# Side-chain replacements in a nanobody against a trafficking protein particle complex subunit

The target was an animal subunit of the trafficking protein particle (TRAPP) complex, which takes part in vesicle transport. The binder was a nanobody, a single antibody domain with three variable loops, CDR1 to CDR3.

Target sequence: MAVCVSVIGKENSPLYVWVGSGREELHLHYLAHTGLDVIQEKITSVTKTPGDTRDLYLGLLYATEEYKVFGYTTNTRIKFVIITDAANTTLRDNEIRMMFRRLHSLYTNVVCNPFYIPGHQISSREFDKGVAALVAGN

Starting nanobody: ELQLVESGGGLVQAGGSLTVSCAASGRTSGIRTMGWSRQAPGKERELVAVIFGDGSTEYADTVKGRFTISRDNAKNTLYLQMNSLKPEDTAMYYCAALWIGDGVYEYWGQGTQVTVSG

Predicted structure:
Amino acid sequence: MAVCVSVIGKENSPLYVWVGSGREELHLHYLAHTGLDVIQEKITSVTKTPGDTRDLYLGLLYATEEYKVFGYTTNTRIKFVIITDAANTTLRDNEIRMMFRRLHSLYTNVVCNPFYIPGHQISSREFDKGVAALVAGN
Amino acid sequence: ELQLVESGGGLVQAGGSLTVSCAASGRTSGIRTMGWSRQAPGKERELVAVIFGDGSTEYADTVKGRFTISRDNAKNTLYLQMNSLKPEDTAMYYCAALWIGDGVYEYWGQGTQVTVSG
């Protein structure tokens, strides 16, 4: 089950953080932000090769006893982090990948709104509903 | 290899202030994120303050506005300034660090006791 969904801007500022009900918010923020450091390590370690296109989905970044932390980066350096429970998860890699694709689509709709100021926190009822639907469809 | 040692705990009156410290030694260059957790008798540990590699900070709602986390990178020391202390802040305070290299590793100190009377 997904317990945290984060959208992080180019300067690594949090644009949106969702935490599941009854979860310790500071702990999940801590894990998500640490995921940014791992994303940066993965991006920096990728060497340019002819025809190589970076997969936006980075997969499992790291795990603790309680959680698994997954990463995704856009071509515009926006980062997404999804955290799931580590014990008894039913989410397969393809399902996590699909969750990120849905989140990317939701984000794209936000930035296409002419009233949204890029780099600012996301404040959108449509985005909130999209994230709620995304985590409910586990 | 990475070692964290807390100090500065003690007995303090309600409404008072106290600073606890955490000295890091060993493989400190891999430290990115540090934080303070606390454990009151009969309760689970809770993370109360975090300082990230970029210098930004976050706090639990129960301590926001009263506690300040800071780090001196030259001394490899993490601080927690605690003001307006309440009896419910009584706990063992633990320093934590996330070390990032070929994986992500979490290190903890042995803790320092803070007791708030009154």

The site lay along a target helix from Leu26 to Glu41, with Tyr62 on a nearby strand and Thr64 in a loop. Both chains are numbered sequentially, without an antibody numbering scheme.

All structures and effects described here came from computer prediction, and none was confirmed by experiment. Each variant was made from, and compared with, the best design up to that point, called the reference.

1. Leucine 98 in CDR3, which lay against target Tyr30 and Thr34, was changed to phenylalanine. Predicted binding was stronger, and the variant became the reference. Phe98 kept those contacts and also reached target Leu31, Tyr62 and Thr64, while framework Leu47 met target His27. The larger ring probably filled the space between helix and strand more fully.

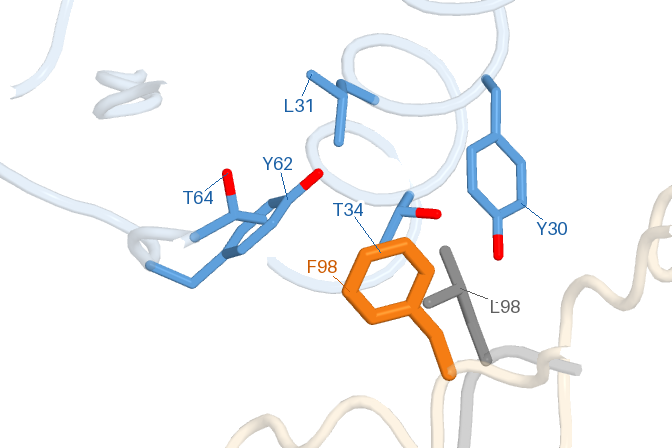
Leucine 98 to phenylalanine near target Tyr30, Thr34 and Tyr62, with the old side chain gray, the new one orange and target residues blue. The close-ups each come from a single predicted structure, whose polar contacts are dashed; the text counts only contacts that most of the models share.

2. Glutamate 58 in CDR2 was changed to leucine, and valine 104 in CDR3 to threonine. Glu58 had touched target Leu26 and hydrogen-bonded to His29, and Val104 had rested on target Tyr62. The result was a large predicted gain, and both replacements were carried forward. Leu58 touched target Leu26, His29 and Tyr30, and Thr104 stayed on Tyr62. Binder Asp54 gained hydrogen bonds to target Asn12 and His33, as did binder Ser56 to His33, although Phe98 left target Leu31 and Thr64. CDR2 may have settled more closely against the helix, but neither replacement could be credited alone.

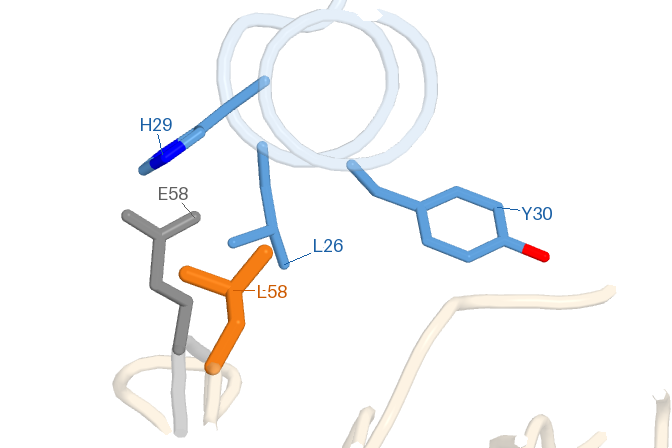
Glutamate 58 to leucine, with target Leu26, His29 and Tyr30.

3. Leucine 58 was changed to asparagine, and phenylalanine 98 to isoleucine. Leu58 had covered target Leu26, His29 and Tyr30, while Phe98 had spanned target Tyr30, Thr34 and Tyr62. Predicted binding was much weaker, so the reference stood. The nanobody could not be placed reliably, leaving no new contacts to inspect. Removing nonpolar surface at separate parts of the interface was a plausible cause.

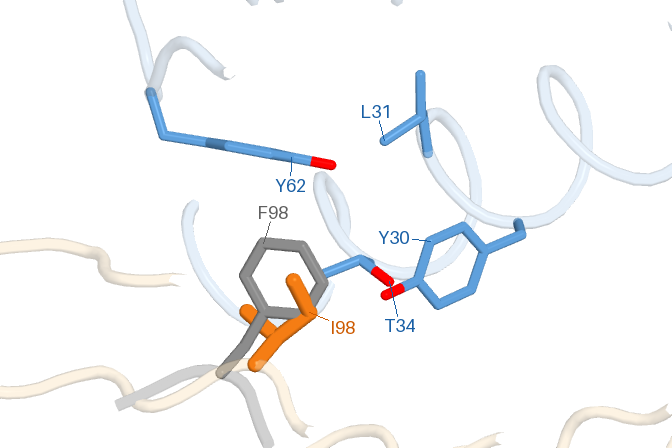
Phenylalanine 98 to isoleucine, with target Tyr30, Leu31, Thr34 and Tyr62.

4. Phenylalanine 52 in CDR2, which sat against target Tyr30 and His33, was changed to histidine. This replacement alone was expected to hurt greatly and was dropped. No dependable arrangement of the complex emerged. Histidine is aromatic but smaller and more polar than phenylalanine, which suggested that this part of the helix preferred a larger, more hydrophobic ring.

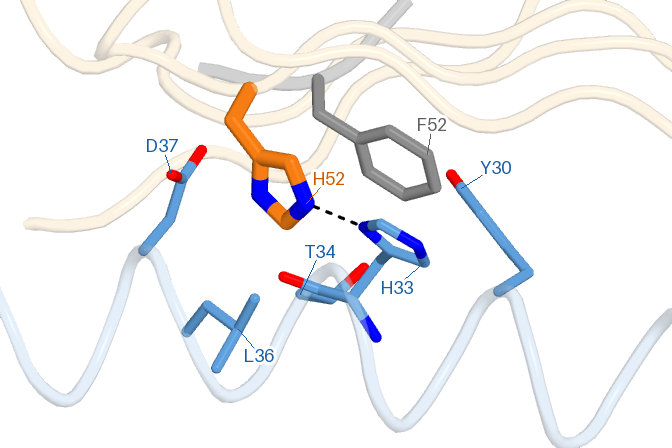
Phenylalanine 52 to histidine, with target Tyr30, His33 and Thr34.

5. Phenylalanine 98 was changed to glutamine, and threonine 104 to tyrosine. Both had touched target Tyr62, and Phe98 had also met Tyr30 and Thr34. The pair gave a predicted loss and was not kept. Gln98 stayed on the helix and hydrogen-bonded to target Thr34 but lost Tyr62, while Tyr104 touched target Tyr62 and Thr64. Binder Ile100 moved from target Asp37 and Glu41 to Tyr62. The new contacts apparently did not make up for the missing ring at 98 and the rearranged CDR3 packing.

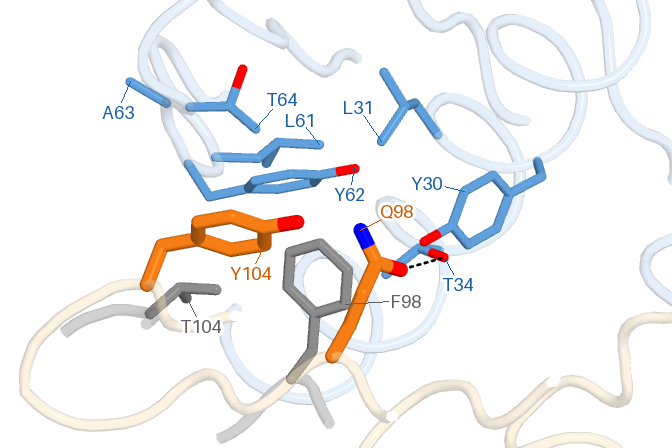
Phenylalanine 98 to glutamine and threonine 104 to tyrosine, with target Tyr30, Thr34, Tyr62 and Thr64.

6. Valine 50 was changed to tryptophan, and phenylalanine 52 to glutamine. These CDR2 residues had both leaned on target Tyr30, with Phe52 also against His33. A large predicted loss left the reference in place. The position of the nanobody became uncertain. Tryptophan may have crowded the helix, or glutamine may have offered too little hydrophobic surface, as proposed for histidine in variant 4.

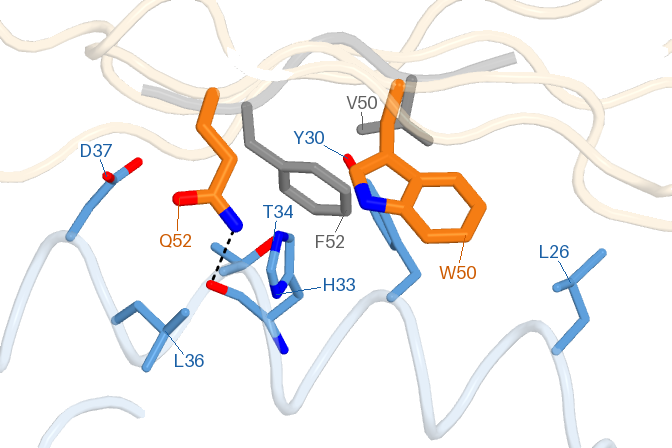
Valine 50 to tryptophan and phenylalanine 52 to glutamine, with target Leu26, Tyr30 and His33.

7. Arginine 32 in CDR1 was changed to threonine, and aspartate 54 in CDR2 to glutamate. Arg32 had touched target Asp37 and formed a salt bridge with Glu41, while Asp54 had hydrogen-bonded to target Asn12 and His33. Predicted binding was weaker, and neither replacement was retained. Thr32 hydrogen-bonded to target Asp37, but the salt bridge was gone. Glu54 kept the bond to target His33, lost Asn12 and brought its negative charge close to Asp37. Either change could have worsened the charge match with this acidic end of the helix.

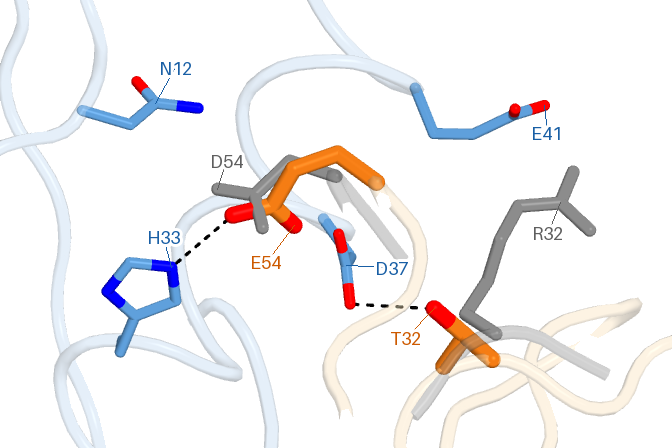
Arginine 32 to threonine and aspartate 54 to glutamate, with target Asn12, His33, Asp37 and Glu41.

8. Leucine 58 was changed to valine, and its neighbor tyrosine 59 to phenylalanine. Leu58 had contacted target Leu26, His29 and Tyr30, whereas Tyr59 had only grazed Leu26. The combination was expected to hurt and was set aside. Val58 reached only target Leu26, and Phe59 remained at the margin. The shorter reach of valine seemed the likelier cause, although it was not tested separately.

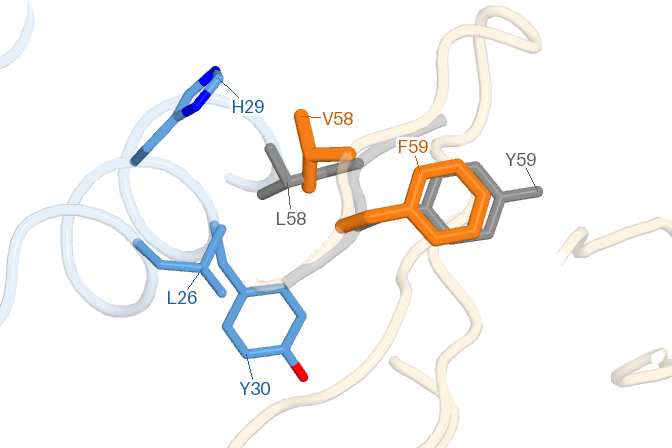
Leucine 58 to valine and tyrosine 59 to phenylalanine, with target Leu26, His29 and Tyr30.

9. In CDR2, glycine 53 was changed to asparagine and serine 56 to threonine, along with glutamate 106 to arginine in CDR3. Gly53 had made glancing contact with target Asp37, as had Glu106 with target Tyr30, and Ser56 had hydrogen-bonded to target His33. Predicted binding was far weaker, and the reference was unchanged. Without a trustworthy model of the complex, contacts could not explain the result. One possibility was that CDR2 needed the backbone freedom of glycine.

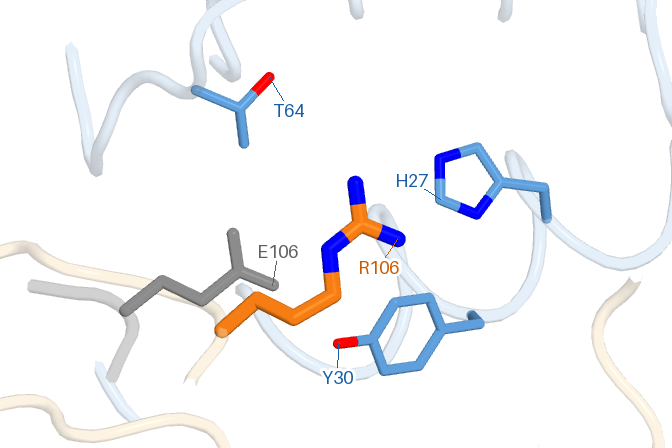
Glutamate 106 to arginine, with target His27, Tyr30 and Thr64.

10. Glycine 53 was changed to lysine, leucine 58 to tryptophan, and threonine 104 to isoleucine. Gly53 had brushed target Asp37, Leu58 had lain on target Leu26, His29 and Tyr30, and Thr104 on target Tyr62. The set brought a large predicted loss and was discarded. No binding orientation was predicted with confidence. Bulk at 58 or the loss of Gly53, a feature shared with variant 9, may have been responsible.

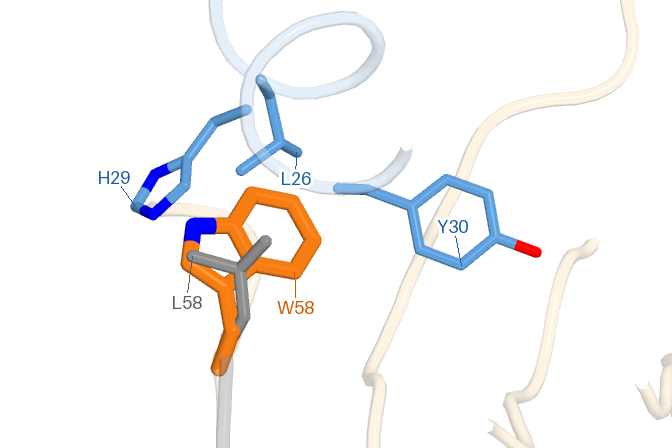
Leucine 58 to tryptophan, with the variant laid onto the reference pose beside target Leu26, His29 and Tyr30.

11. Phenylalanine 52 was changed to tyrosine, threonine 104 back to valine, and glutamate 106 to histidine. Phe52 had touched target Tyr30 and His33, Thr104 had touched target Tyr62, and Glu106 had scarcely reached target Tyr30. Together they were expected to help, and this variant became the reference. Tyr52 added target Thr34, and both Val104 and His106 lay against target Tyr62. Binder Thr33 gained a backbone hydrogen bond to target Asp37. These additions may have outweighed the contacts that Ser56, Leu58 and Phe98 lost with target His33, His29 and Tyr30, respectively, though the share of each replacement was unknown.

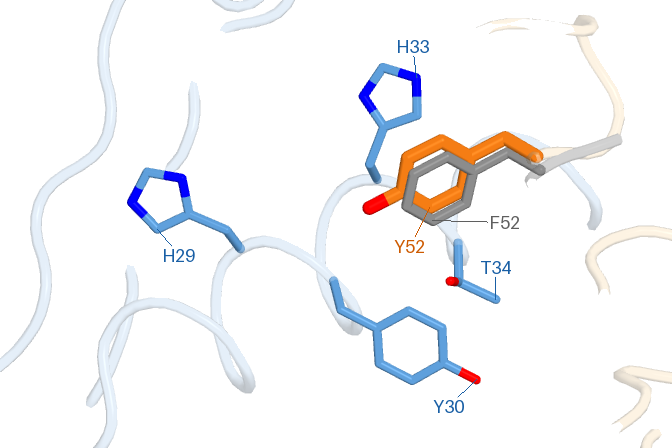
Phenylalanine 52 to tyrosine, with target His29, Tyr30, His33 and Thr34.

12. Tyrosine 52 was changed to asparagine, and aspartate 54 to serine. Tyr52 had covered target Tyr30, His33 and Thr34, and Asp54 had hydrogen-bonded to target Asn12 and His33. The predicted loss was large, and the reference held. The variant found no well-defined place on the target. This agreed with variants 4 and 6, which also put a smaller polar residue at 52, although shortening residue 54 may have contributed.

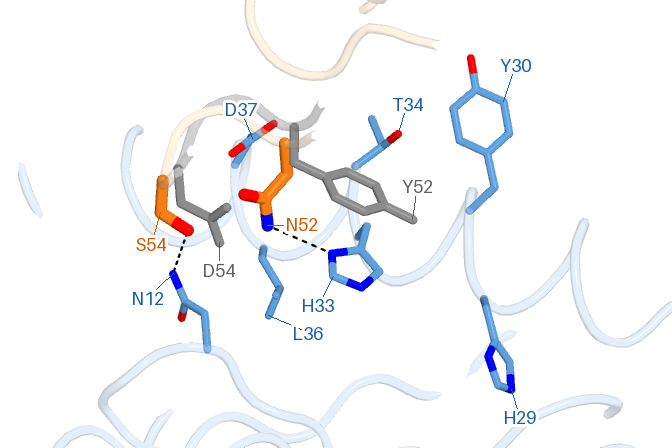
Tyrosine 52 to asparagine and aspartate 54 to serine, with target Asn12, Tyr30, His33 and Thr34.

13. In CDR1, threonine 33 was changed to asparagine and glycine 35 to valine, while leucine 58 and histidine 106 both returned to glutamate. Thr33 had touched target Thr34 and hydrogen-bonded to Asp37, and Gly35 had made no consistent contact. Leu58 had rested on target Leu26 and Tyr30, and His106 on target Tyr62. Predicted binding was stronger, and all four replacements entered the reference. The nanobody shifted on the target, with Asn33 and Val35 both meeting target Tyr30 and Asn33 hydrogen-bonding to target Thr34 and Asp37. Glu58 recovered its bond to target His29, Tyr52 kept only target His33, and Glu106 lay at the edge. Closer packing of CDR1 around Tyr30 was a plausible reason, but it could not be separated from the other changes.

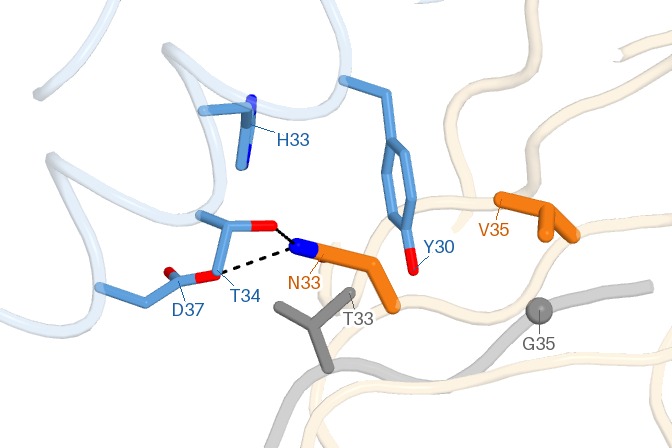
Threonine 33 to asparagine and glycine 35 to valine, with target Tyr30, His33, Thr34 and Asp37.

14. Asparagine 33 was changed to lysine, and valine 35 to methionine. Both had touched target Tyr30, and Asn33 had hydrogen-bonded to target Thr34 and Asp37. The outcome was a predicted loss, so neither was kept. Lys33 formed a salt bridge with target Asp37 and hydrogen bonds to His33, Thr34 and the Tyr30 backbone, while Met35 stayed on Tyr30. However, binder Phe98 lost target Tyr30 and Leu31, and Arg32 no longer lay against target Asp37. The longer side chains may have disturbed their neighbors at a cost that the new polar bonds did not repay.

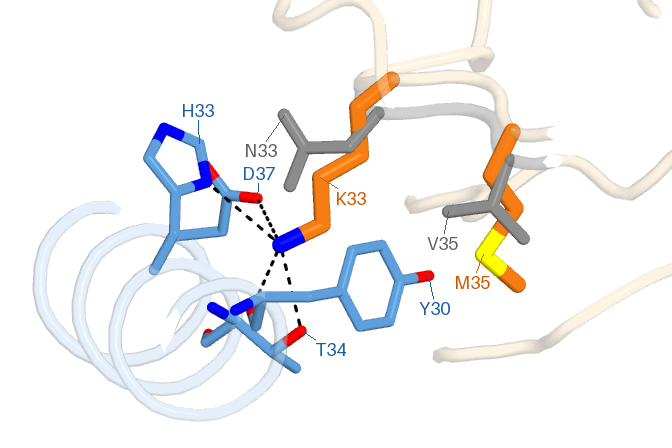
Asparagine 33 to lysine and valine 35 to methionine, with target Tyr30, His33, Thr34 and Asp37.

15. Tyrosine 52 was changed to proline, and phenylalanine 98 to serine. Tyr52 had lain against target His33, and Phe98 among target Tyr30, Leu31, Thr34, Tyr62 and Thr64. The pair was expected to hurt severely and was dropped. The modelled complex was too uncertain to interpret. Losing both rings probably removed much of the central packing, and proline may also have distorted CDR2.

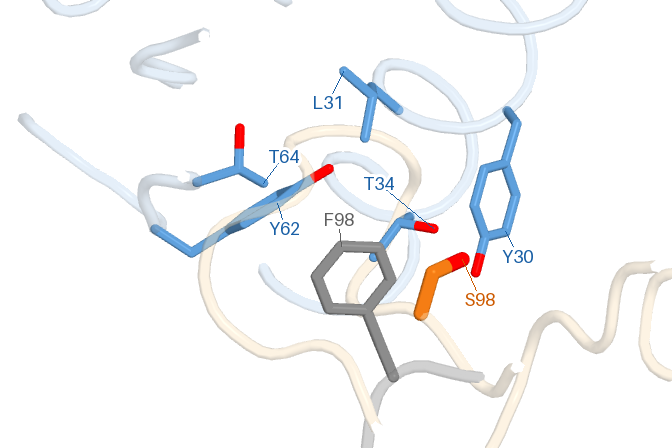
Phenylalanine 98 to serine, with the variant laid onto the reference pose beside target Tyr30, Leu31, Thr34, Tyr62 and Thr64.

16. Arginine 32 was changed to phenylalanine, valines 35 and 50 to tyrosine, and tyrosine 59 to lysine. Arg32 had touched target Asp37 and paired with Glu41, and both valines had met target Tyr30. Val50 had also contacted target Leu26, which Tyr59 only skimmed. Predicted binding was much weaker, and the reference remained. No reliable placement was obtained. Crowding around target Tyr30 and loss of the salt bridge were both possible causes.

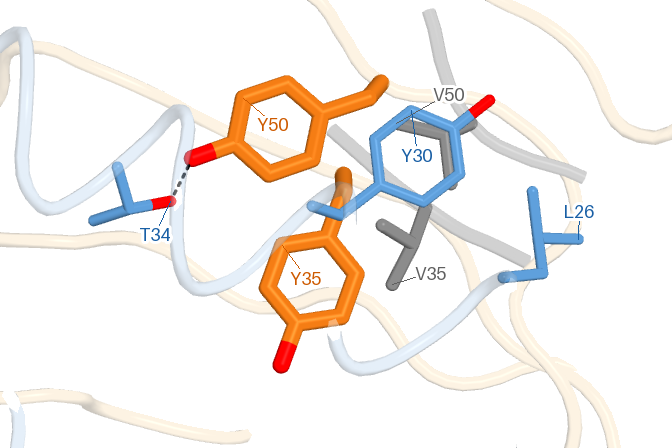
Valine 35 to tyrosine and valine 50 to tyrosine, with target Leu26, Tyr30 and Thr34.

Variant 13 was the best design overall, with a confidently modelled interface and much stronger predicted binding than the start. It differed from the start at Asn33, Val35, Tyr52 and Phe98, since positions 58, 104 and 106 had returned to their starting residues.

Final nanobody: ELQLVESGGGLVQAGGSLTVSCAASGRTSGIRNMVWSRQAPGKERELVAVIYGDGSTEYADTVKGRFTISRDNAKNTLYLQMNSLKPEDTAMYYCAAFWIGDGVYEYWGQGTQVTVSG

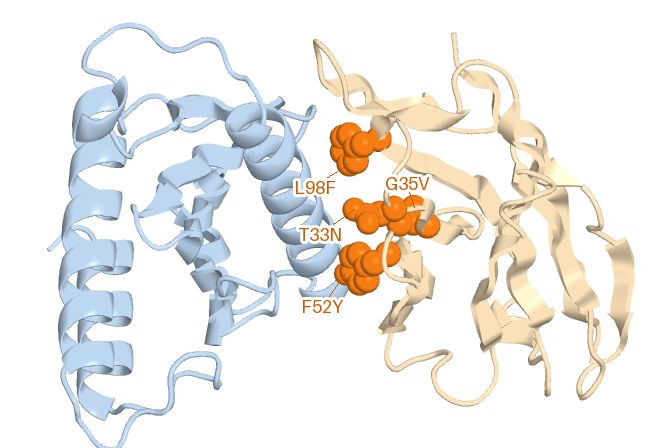
The final complex, with the target pale blue, the nanobody pale orange and the side chains that differ from the start as orange spheres.

Against this target, the predictions favored phenylalanine at binder position 98, bridging the helix and target Tyr62, and phenylalanine or tyrosine at 52, against target His33. Around these rings they favored modest nonpolar side chains, with Val35, Leu47 and Val50 on target Tyr30, Ile100 near target Val38, and Val104 on target Tyr62. The preferred polar partners were Arg32 for target Glu41 and Asn33 for target Thr34 and Asp37. Position 58 accommodated leucine or glutamate, and 104 valine or threonine, depending on the accompanying residues.

The predictions disfavored smaller polar residues at 52, the only loss traced to a single replacement. Combined replacements also argued against removing the ring at 98, putting bulkier side chains at 33, 35, 50 or 58, replacing Gly53 or Arg32, and bringing negative charge close to target Asp37.